User: The target is a carrier domain-containing protein from Eubacteriales.

Target sequence: MSTNHENRSELTKKVKELLSKVLDIEEDEMQLDTLLFKELAIESAETLEITFRLEQEFSISIGEAEFWNIANLIANEDMIVDGNFTEEAKTLIKENISITDSEIEELHSPFEIYDYISVKDLVDYLEKKLN

Starting minibinder sequence: PTLLEIMEEEYDTLDEILKEVDKEAESEEAKEKVKIKKTRLKAVKEQVDEVREKEEAAEEEGDEELGLSEEEKKRTLRYFRPFMTNFLLTLFSN

Backbone model:
């Protein structure tokens, strides 16, 4: 059963519990706007563990790096022209993370996108995946 | 190992893997995917080159302040490691 409808409040609670266990932190240290890499210091191995646990918890298949790969997707010549993200790149970024146009304009490289990935973005991803 | 040593080793490993993927790409679709990934690898090389230039300047001048601070090294690894992990994974998926 790949789809189990979850209301957003229950989904958020499950995601925070999962992150708490993987990262060994308290749930009250996290809000929806908490940044996964910049504030929770998630390491690469933990992204793999989080993905595996999400697949088990929700009985879904998450493609290799599907949620985590936004920086890779925008690191190419079709997405950056004359030092600026194209409208295609901006659309892709905003489809995956909650970031403003002004914040996108302040990015110096595709690598910096990791500083903007939040708990909310993960919840949003799962909500789309489950519904 | 130093930050630069970590970055250079990971770059070299990925470069070698991509060369093998390139040799095995037969369809036009597979060749186009390799082309995109070569551009991505170029972005990695630019990051490695930036770090190398700073560390070489610090060594040549004998001035540790010309190199990366510990804070800058931590920020660089915060970006670099997940980027490379995700990049590697894409070479085996599509």

All structures and binding outcomes here are computed, not measured. What happens when the binder's Lys31 is mutated to Glu?

Reply: Predicted affinity decreases sharply. Lys31 sits in the binder's second helix and has no stable contact with the target, yet the Glu candidate cannot be placed on the target with confidence. Reversing the charge may be unfavorable near such an acidic protein, but the contacts do not explain the loss. The starting design remains the running best.

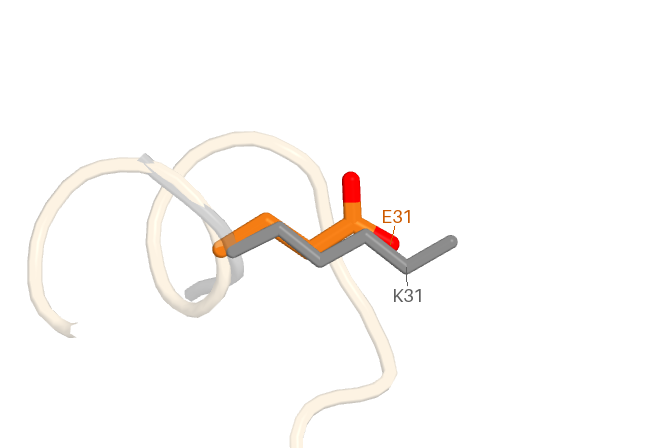
Lys31 to Glu is shown with the old side chain in gray and the new one in orange; target residues, blue in the close-ups, are too distant to appear here. Only one of the repeated predictions is pictured each time, with dashes for its possible hydrogen bonds; some don't hold up in repeat predictions, and the text doesn't count them.

User: What about Val44 to Ala in the binder?

Reply: This mutation brings a large predicted loss and is dropped. Val44, in the second helix, only grazes the target's Phe111, and with Ala there is no reliable bound arrangement. Removing two methyl groups may loosen the packing around that aromatic ring or within the binder itself.

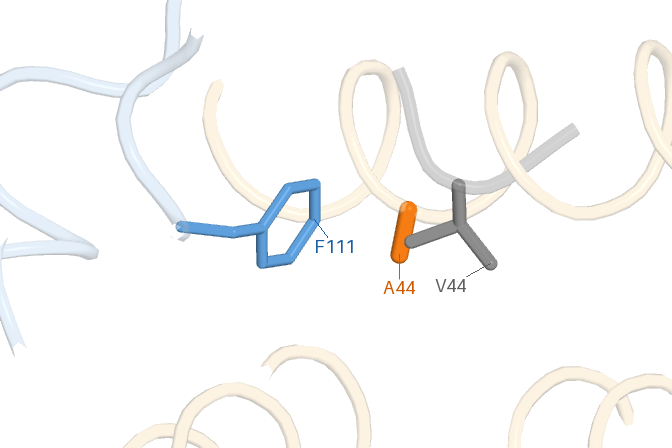
Val44 to Ala is shown beside the target's Phe111.

User: How does the binder fare with Leu89 to Glu?

Reply: The modelled interaction gets much weaker. Leu89, in the third helix, rests against the target's Glu64, whereas the Glu candidate has no dependable binding mode. A likely reason is that a nonpolar contact gives way to two neighboring negative charges. Leu89 stays.

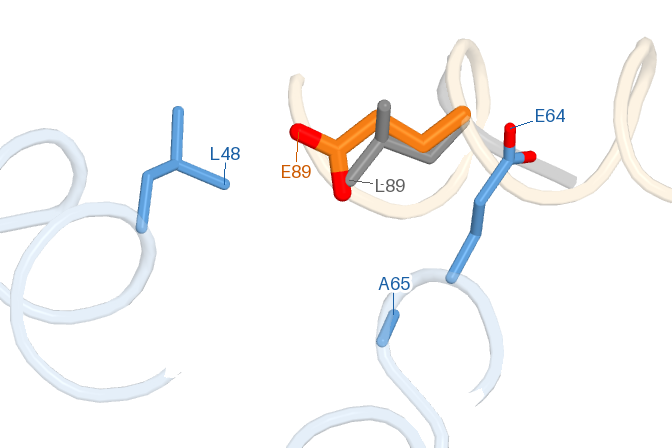
Leu89 to Glu appears with the target's Leu48, Glu64 and Ala65.

User: And the binder's Thr39 to Ser?

Reply: Predicted affinity increases, and this candidate becomes the running best. Thr39, in the second helix, lies against the target's loop residues Asn76 and Glu77. Ser keeps the Asn76 contact and forms a hydrogen bond to the backbone of Glu77. Without Thr's methyl group, the hydroxyl may be freer to turn toward the loop. The gain comes even though the binder's Tyr79 loses its packing against the target's Phe111.

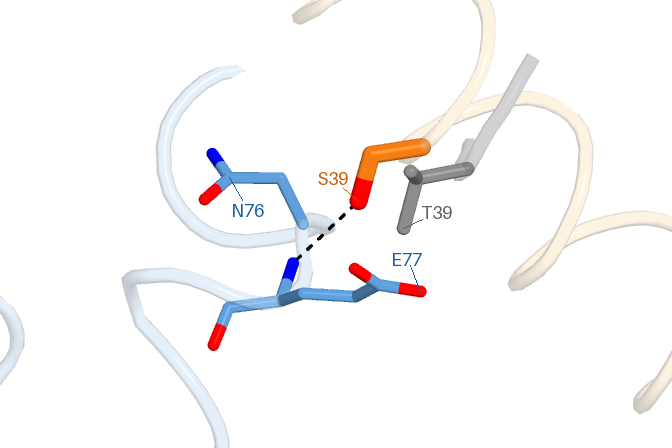
Thr39 to Ser is shown next to the target's Asn76 and Glu77.

User: With Ser39 in the binder, what does Val44 to Ala do?

Reply: Predicted affinity is again far lower, so Val44 is kept. As before, a light touch on the target's Phe111 gives way to a complex too uncertain to interpret. The same result in both backgrounds suggests that Val's bulk matters more than its slight target contact implies.

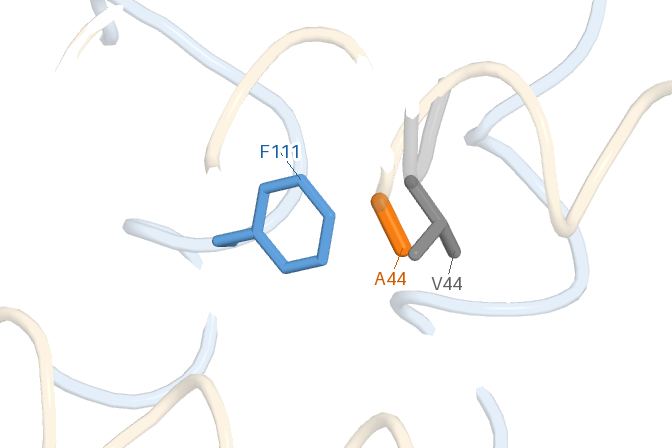
Val44 to Ala is drawn with Phe111 of the target.

User: What follows from Ser93 to Pro in the binder?

Reply: It is expected to reduce affinity greatly. Ser93 lies in the loop at the binder's C-terminal end and contacts the target's Glu64. With Pro, the binder has no convincing placement. Pro restricts the backbone and lacks both an amide hydrogen and a hydroxyl, which may disturb how the third helix ends. Ser93 is retained.

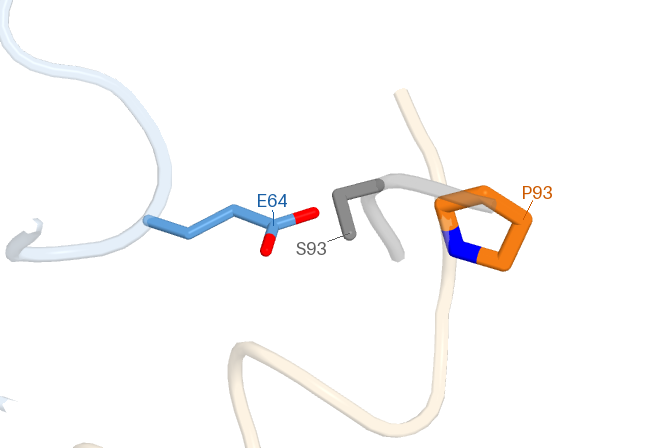
Ser93 to Pro is shown near the target's Glu64.

User: How about the binder's Asp15 to Lys?

Reply: Predicted affinity is essentially unchanged. This position is in the first helix, and neither Asp nor Lys makes a lasting contact with the target, which probably explains why the charge reversal is tolerated. The mutation is not carried forward.

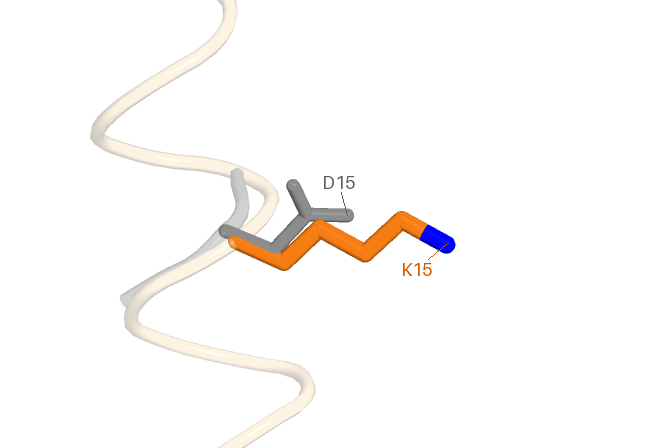
Asp15 to Lys is shown with no target residue near enough to draw.

User: What is the effect of Gln47 to Asn in the binder?

Reply: The result is a large predicted loss, and Gln47 stays. Both side chains reach from the second helix to the target's Phe111, but in the Asn candidate the binder's Phe80 no longer packs against that ring. Asn has the same amide on a chain one carbon shorter, so the reduced reach may shift how the binder settles around Phe111.

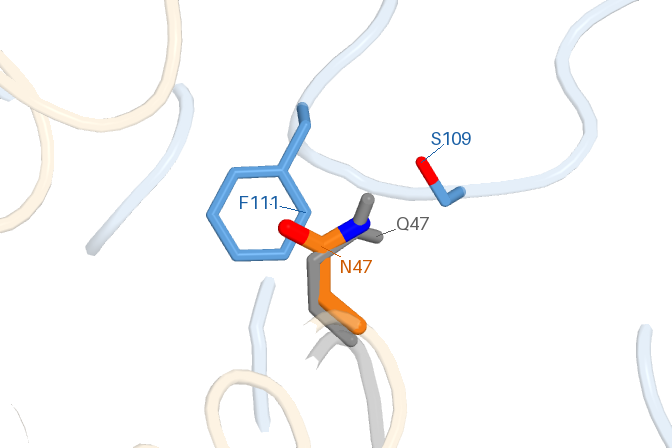
Gln47 to Asn appears alongside the target's Ser109 and Phe111.

User: What if the binder's Asn86 is changed to Phe?

Reply: The modelled interaction gets weaker. Asn86, in the third helix, packs against the target's Ala65 and Trp68 and hydrogen bonds to the Trp68 backbone. Phe keeps that packing and also reaches the target's Thr47, but its ring cannot make the hydrogen bond.

Elsewhere, the binder's Arg78 gains a salt bridge to the target's Asp115, and the target's Phe111 regains contact with the binder's Tyr79 while losing Phe80. The additions apparently fail to make up for what is lost, so Asn86 is kept.

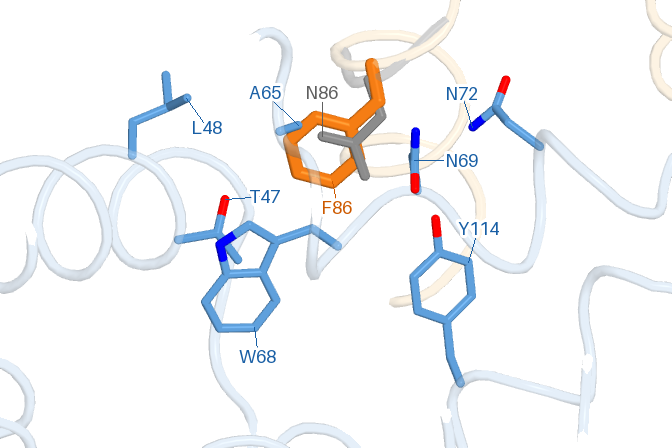
Asn86 to Phe is shown among target residues including Thr47, Ala65 and Trp68.

User: What does Ser39 to Lys do to the binder?

Reply: Predicted affinity falls steeply. Ser39 touches the target's Asn76 and bonds to the Glu77 backbone, while the Lys candidate yields no trustworthy complex. A positive charge might seem suited to this acidic loop, but the long side chain probably cannot reproduce the close fit of a small hydroxyl. The running best stands.

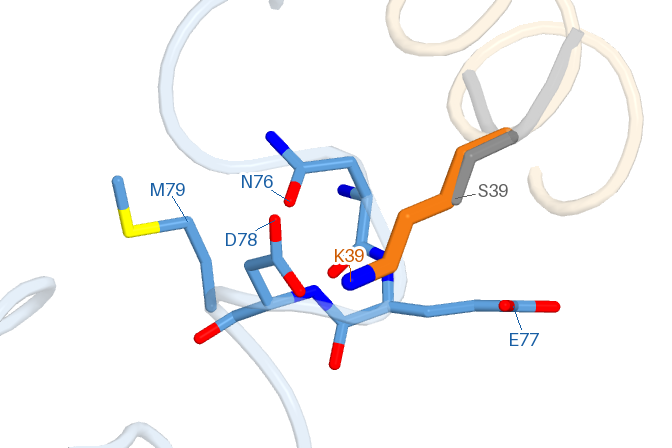
Ser39 to Lys is drawn with the target's Asn76, Glu77, Asp78 and Met79.

User: And Ser39 to Gln at the same binder position?

Reply: Predicted affinity is lower, so Ser39 remains. Gln keeps the contacts with the target's Asn76 and the Glu77 backbone, and adds packing and another hydrogen bond to Glu77. The binder's Arg40 also gains a backbone hydrogen bond with the target's Ala75.

Farther away, however, the binder's Tyr79 gives up its hydrogen bond and packing with the target's Asp115 and touches the target's Phe111, which loses the binder's Phe80. A longer residue may improve the local contacts at the cost of shifting the third helix.

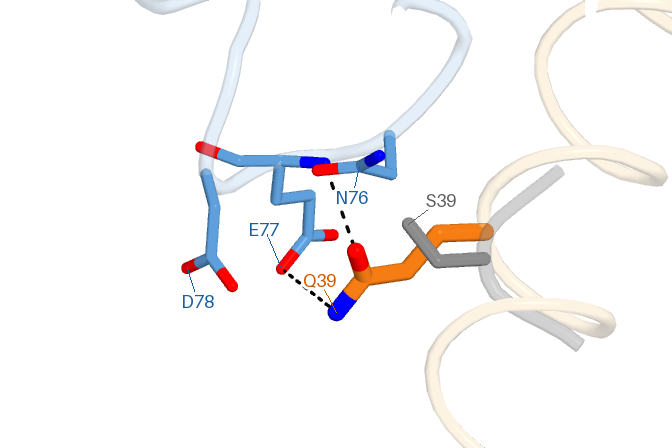
Ser39 to Gln is shown with the target's Asn76, Glu77 and Asp78.

User: How does Ile36 to Arg in the binder turn out?

Reply: The modelled interaction becomes far weaker, and the mutation is set aside. Ile36, in the second helix, just brushes the target's Asn76, and with Arg the binder's position on the target is uncertain. So slight a contact explains little, though a long, charged side chain could disrupt packing that Ile supports.

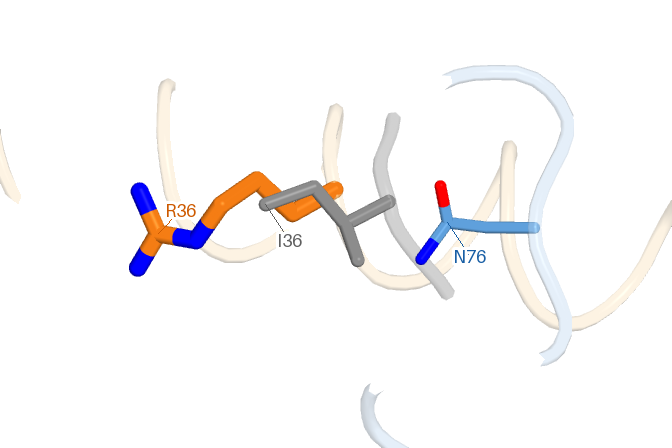
Ile36 to Arg appears near the target's Asn76.

User: What about the binder's Phe87 to Leu?

Reply: Predicted affinity decreases greatly. Either residue, on the third helix, makes only marginal contact with the target's Asn72, and the differences lie elsewhere. The target's Phe111 trades the binder's Phe80 for Tyr79, and the target's Ser44 trades packing with the binder's Pro82 for a hydrogen bond to the Arg81 backbone. Phe87 may therefore help position its helix, and it is kept.

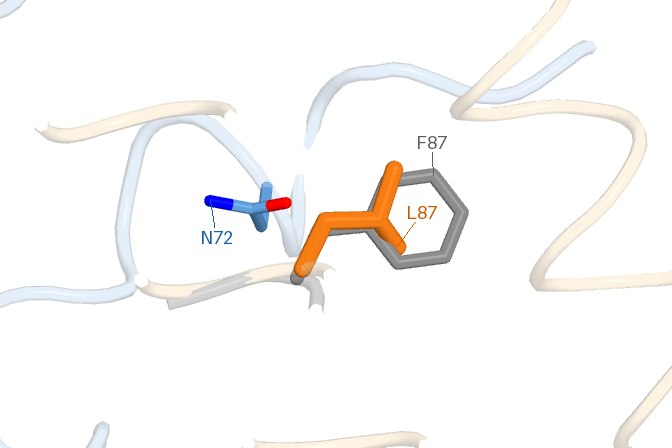
Phe87 to Leu is shown beside the target's Asn72.

User: What happens with Arg81 to Pro in the binder?

Reply: A large predicted loss follows. Arg81 makes only glancing contact with the target's Ser44, but the Pro candidate has no credible bound structure. A second proline directly before the binder's Pro82 probably distorts the third helix, which carries much of the interface. Arg81 stays.

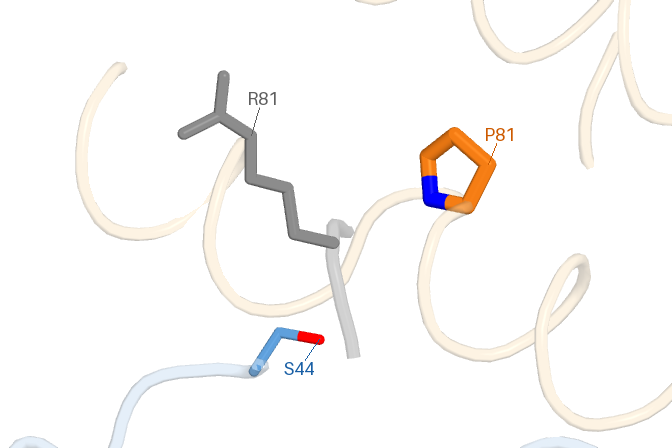
Arg81 to Pro is drawn with the target's Ser44.

User: And the binder's Arg40 to Asp?

Reply: This is expected to reduce affinity severely. From the second helix, Arg40 lies against the target's Asn72 and Ala75 and hydrogen bonds to the Asn72 backbone. With Asp, no reliable complex emerges. Asp is much shorter, cannot donate that bond and brings negative charge to an acidic target, any of which could contribute. The running best keeps Arg40.

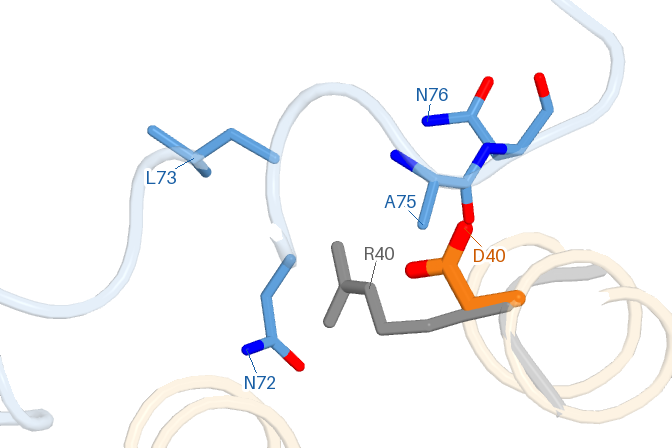
Arg40 to Asp is shown with the target's Asn72, Leu73, Ala75 and Asn76.

User: How does the binder fare with Pro82 to Val?

Reply: Predicted affinity is much higher, and this candidate, which also carries Ser39, becomes the running best. Val packs against the same target residues as Pro: Phe37, Ser44 and Tyr114. The new contacts appear one turn earlier in the third helix, where the binder's Arg78 now hydrogen bonds to the backbone of the target's Phe37 and lies against its Ile42 and Glu43.

Val is still compact and nonpolar, but it restores the backbone amide hydrogen that Pro lacks. That may allow a more regular helix and seat Arg78 better.

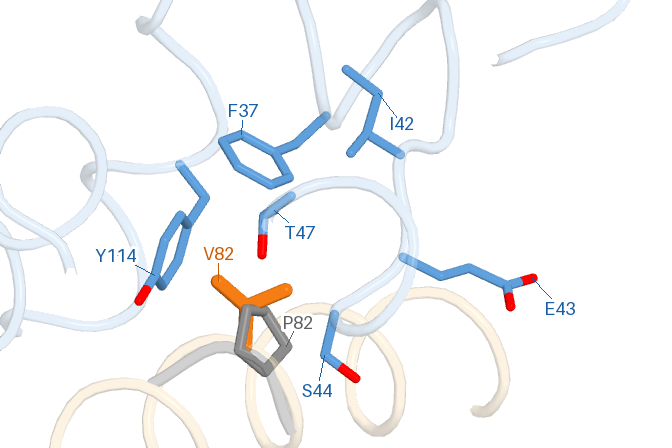
Pro82 to Val appears among the target's Phe37, Ile42, Glu43, Ser44, Thr47 and Tyr114.

User: What is the effect of Phe83 to Asp in the binder?

Reply: Predicted affinity drops sharply, so Phe83 is retained. This third-helix residue nestles among the target's Ala71, Asn72, Ala75, Phe111 and Tyr114, with backbone hydrogen bonds to Asn72 and Tyr114. The Asp candidate cannot be positioned with any certainty. Losing the ring probably empties a largely hydrophobic site, where burying a carboxylate would be costly.

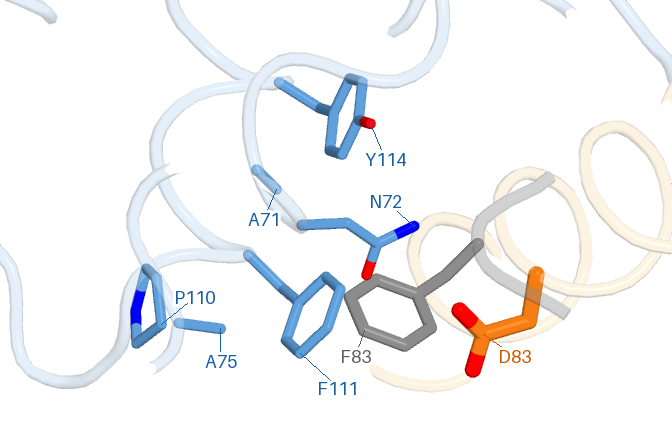
Phe83 to Asp is shown amid the target's Ala71, Asn72, Ala75, Pro110, Phe111 and Tyr114.

User: What about the binder's Gln47 to Tyr?

Reply: The modelled interaction is about as strong as before, and the running best keeps Gln. Tyr packs against the target's Phe111 just as Gln does. Taken with the Asn result, this suggests that the position needs enough reach, while an aromatic ring offers no clear extra benefit.

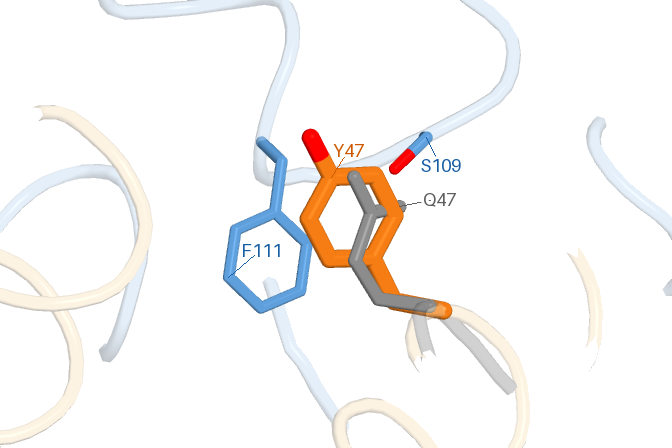
Gln47 to Tyr is drawn beside the target's Ser109 and Phe111.

User: Which design is best overall?

Reply: It is the candidate combining Thr39 to Ser with Pro82 to Val. Its predicted affinity is far higher than the starting design's, and its interface is modelled with confidence.

Final sequence: PTLLEIMEEEYDTLDEILKEVDKEAESEEAKEKVKIKKSRLKAVKEQVDEVREKEEAAEEEGDEELGLSEEEKKRTLRYFRVFMTNFLLTLFSN

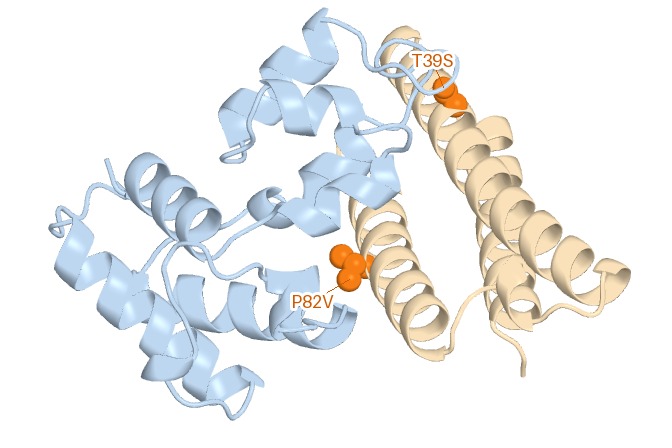
The whole final complex is shown with the target in pale blue, the binder in pale orange and the side chains that differ from the start as orange spheres.

User: What does this target want from a binder?

Reply: The predictions favor a nonpolar center on the binder's third helix: Phe83 in the site lined by the target's Ala71, Ala75, Phe111 and Tyr114, a compact Val82 against the target's Phe37, and Phe80 on the target's Phe111. That Phe80 contact disappears in several candidates with lower predicted affinity, though no mutation tests it alone.

Around this center, they favor polar side chains that reach the target's backbone. The binder's small Ser39 bonds to Glu77, its long Arg40 to Asn72, its Arg78 to Phe37 and its Asn86 to Trp68. The binder's Tyr79 adds a hydrogen bond to the target's Asp115, and binder position 47 does about equally well with Gln or Tyr.

Within the binder, the predictions disfavor long side chains at 39, Phe at 86, smaller residues at 44, 47 and 87, proline at 81, 82 and 93, Arg at 36, and acidic residues at 31, 40, 83 and 89. They also favor keeping the hydrophobic Ile36, Val44 and Phe87, whose side chains may support the interface while making little contact with the target.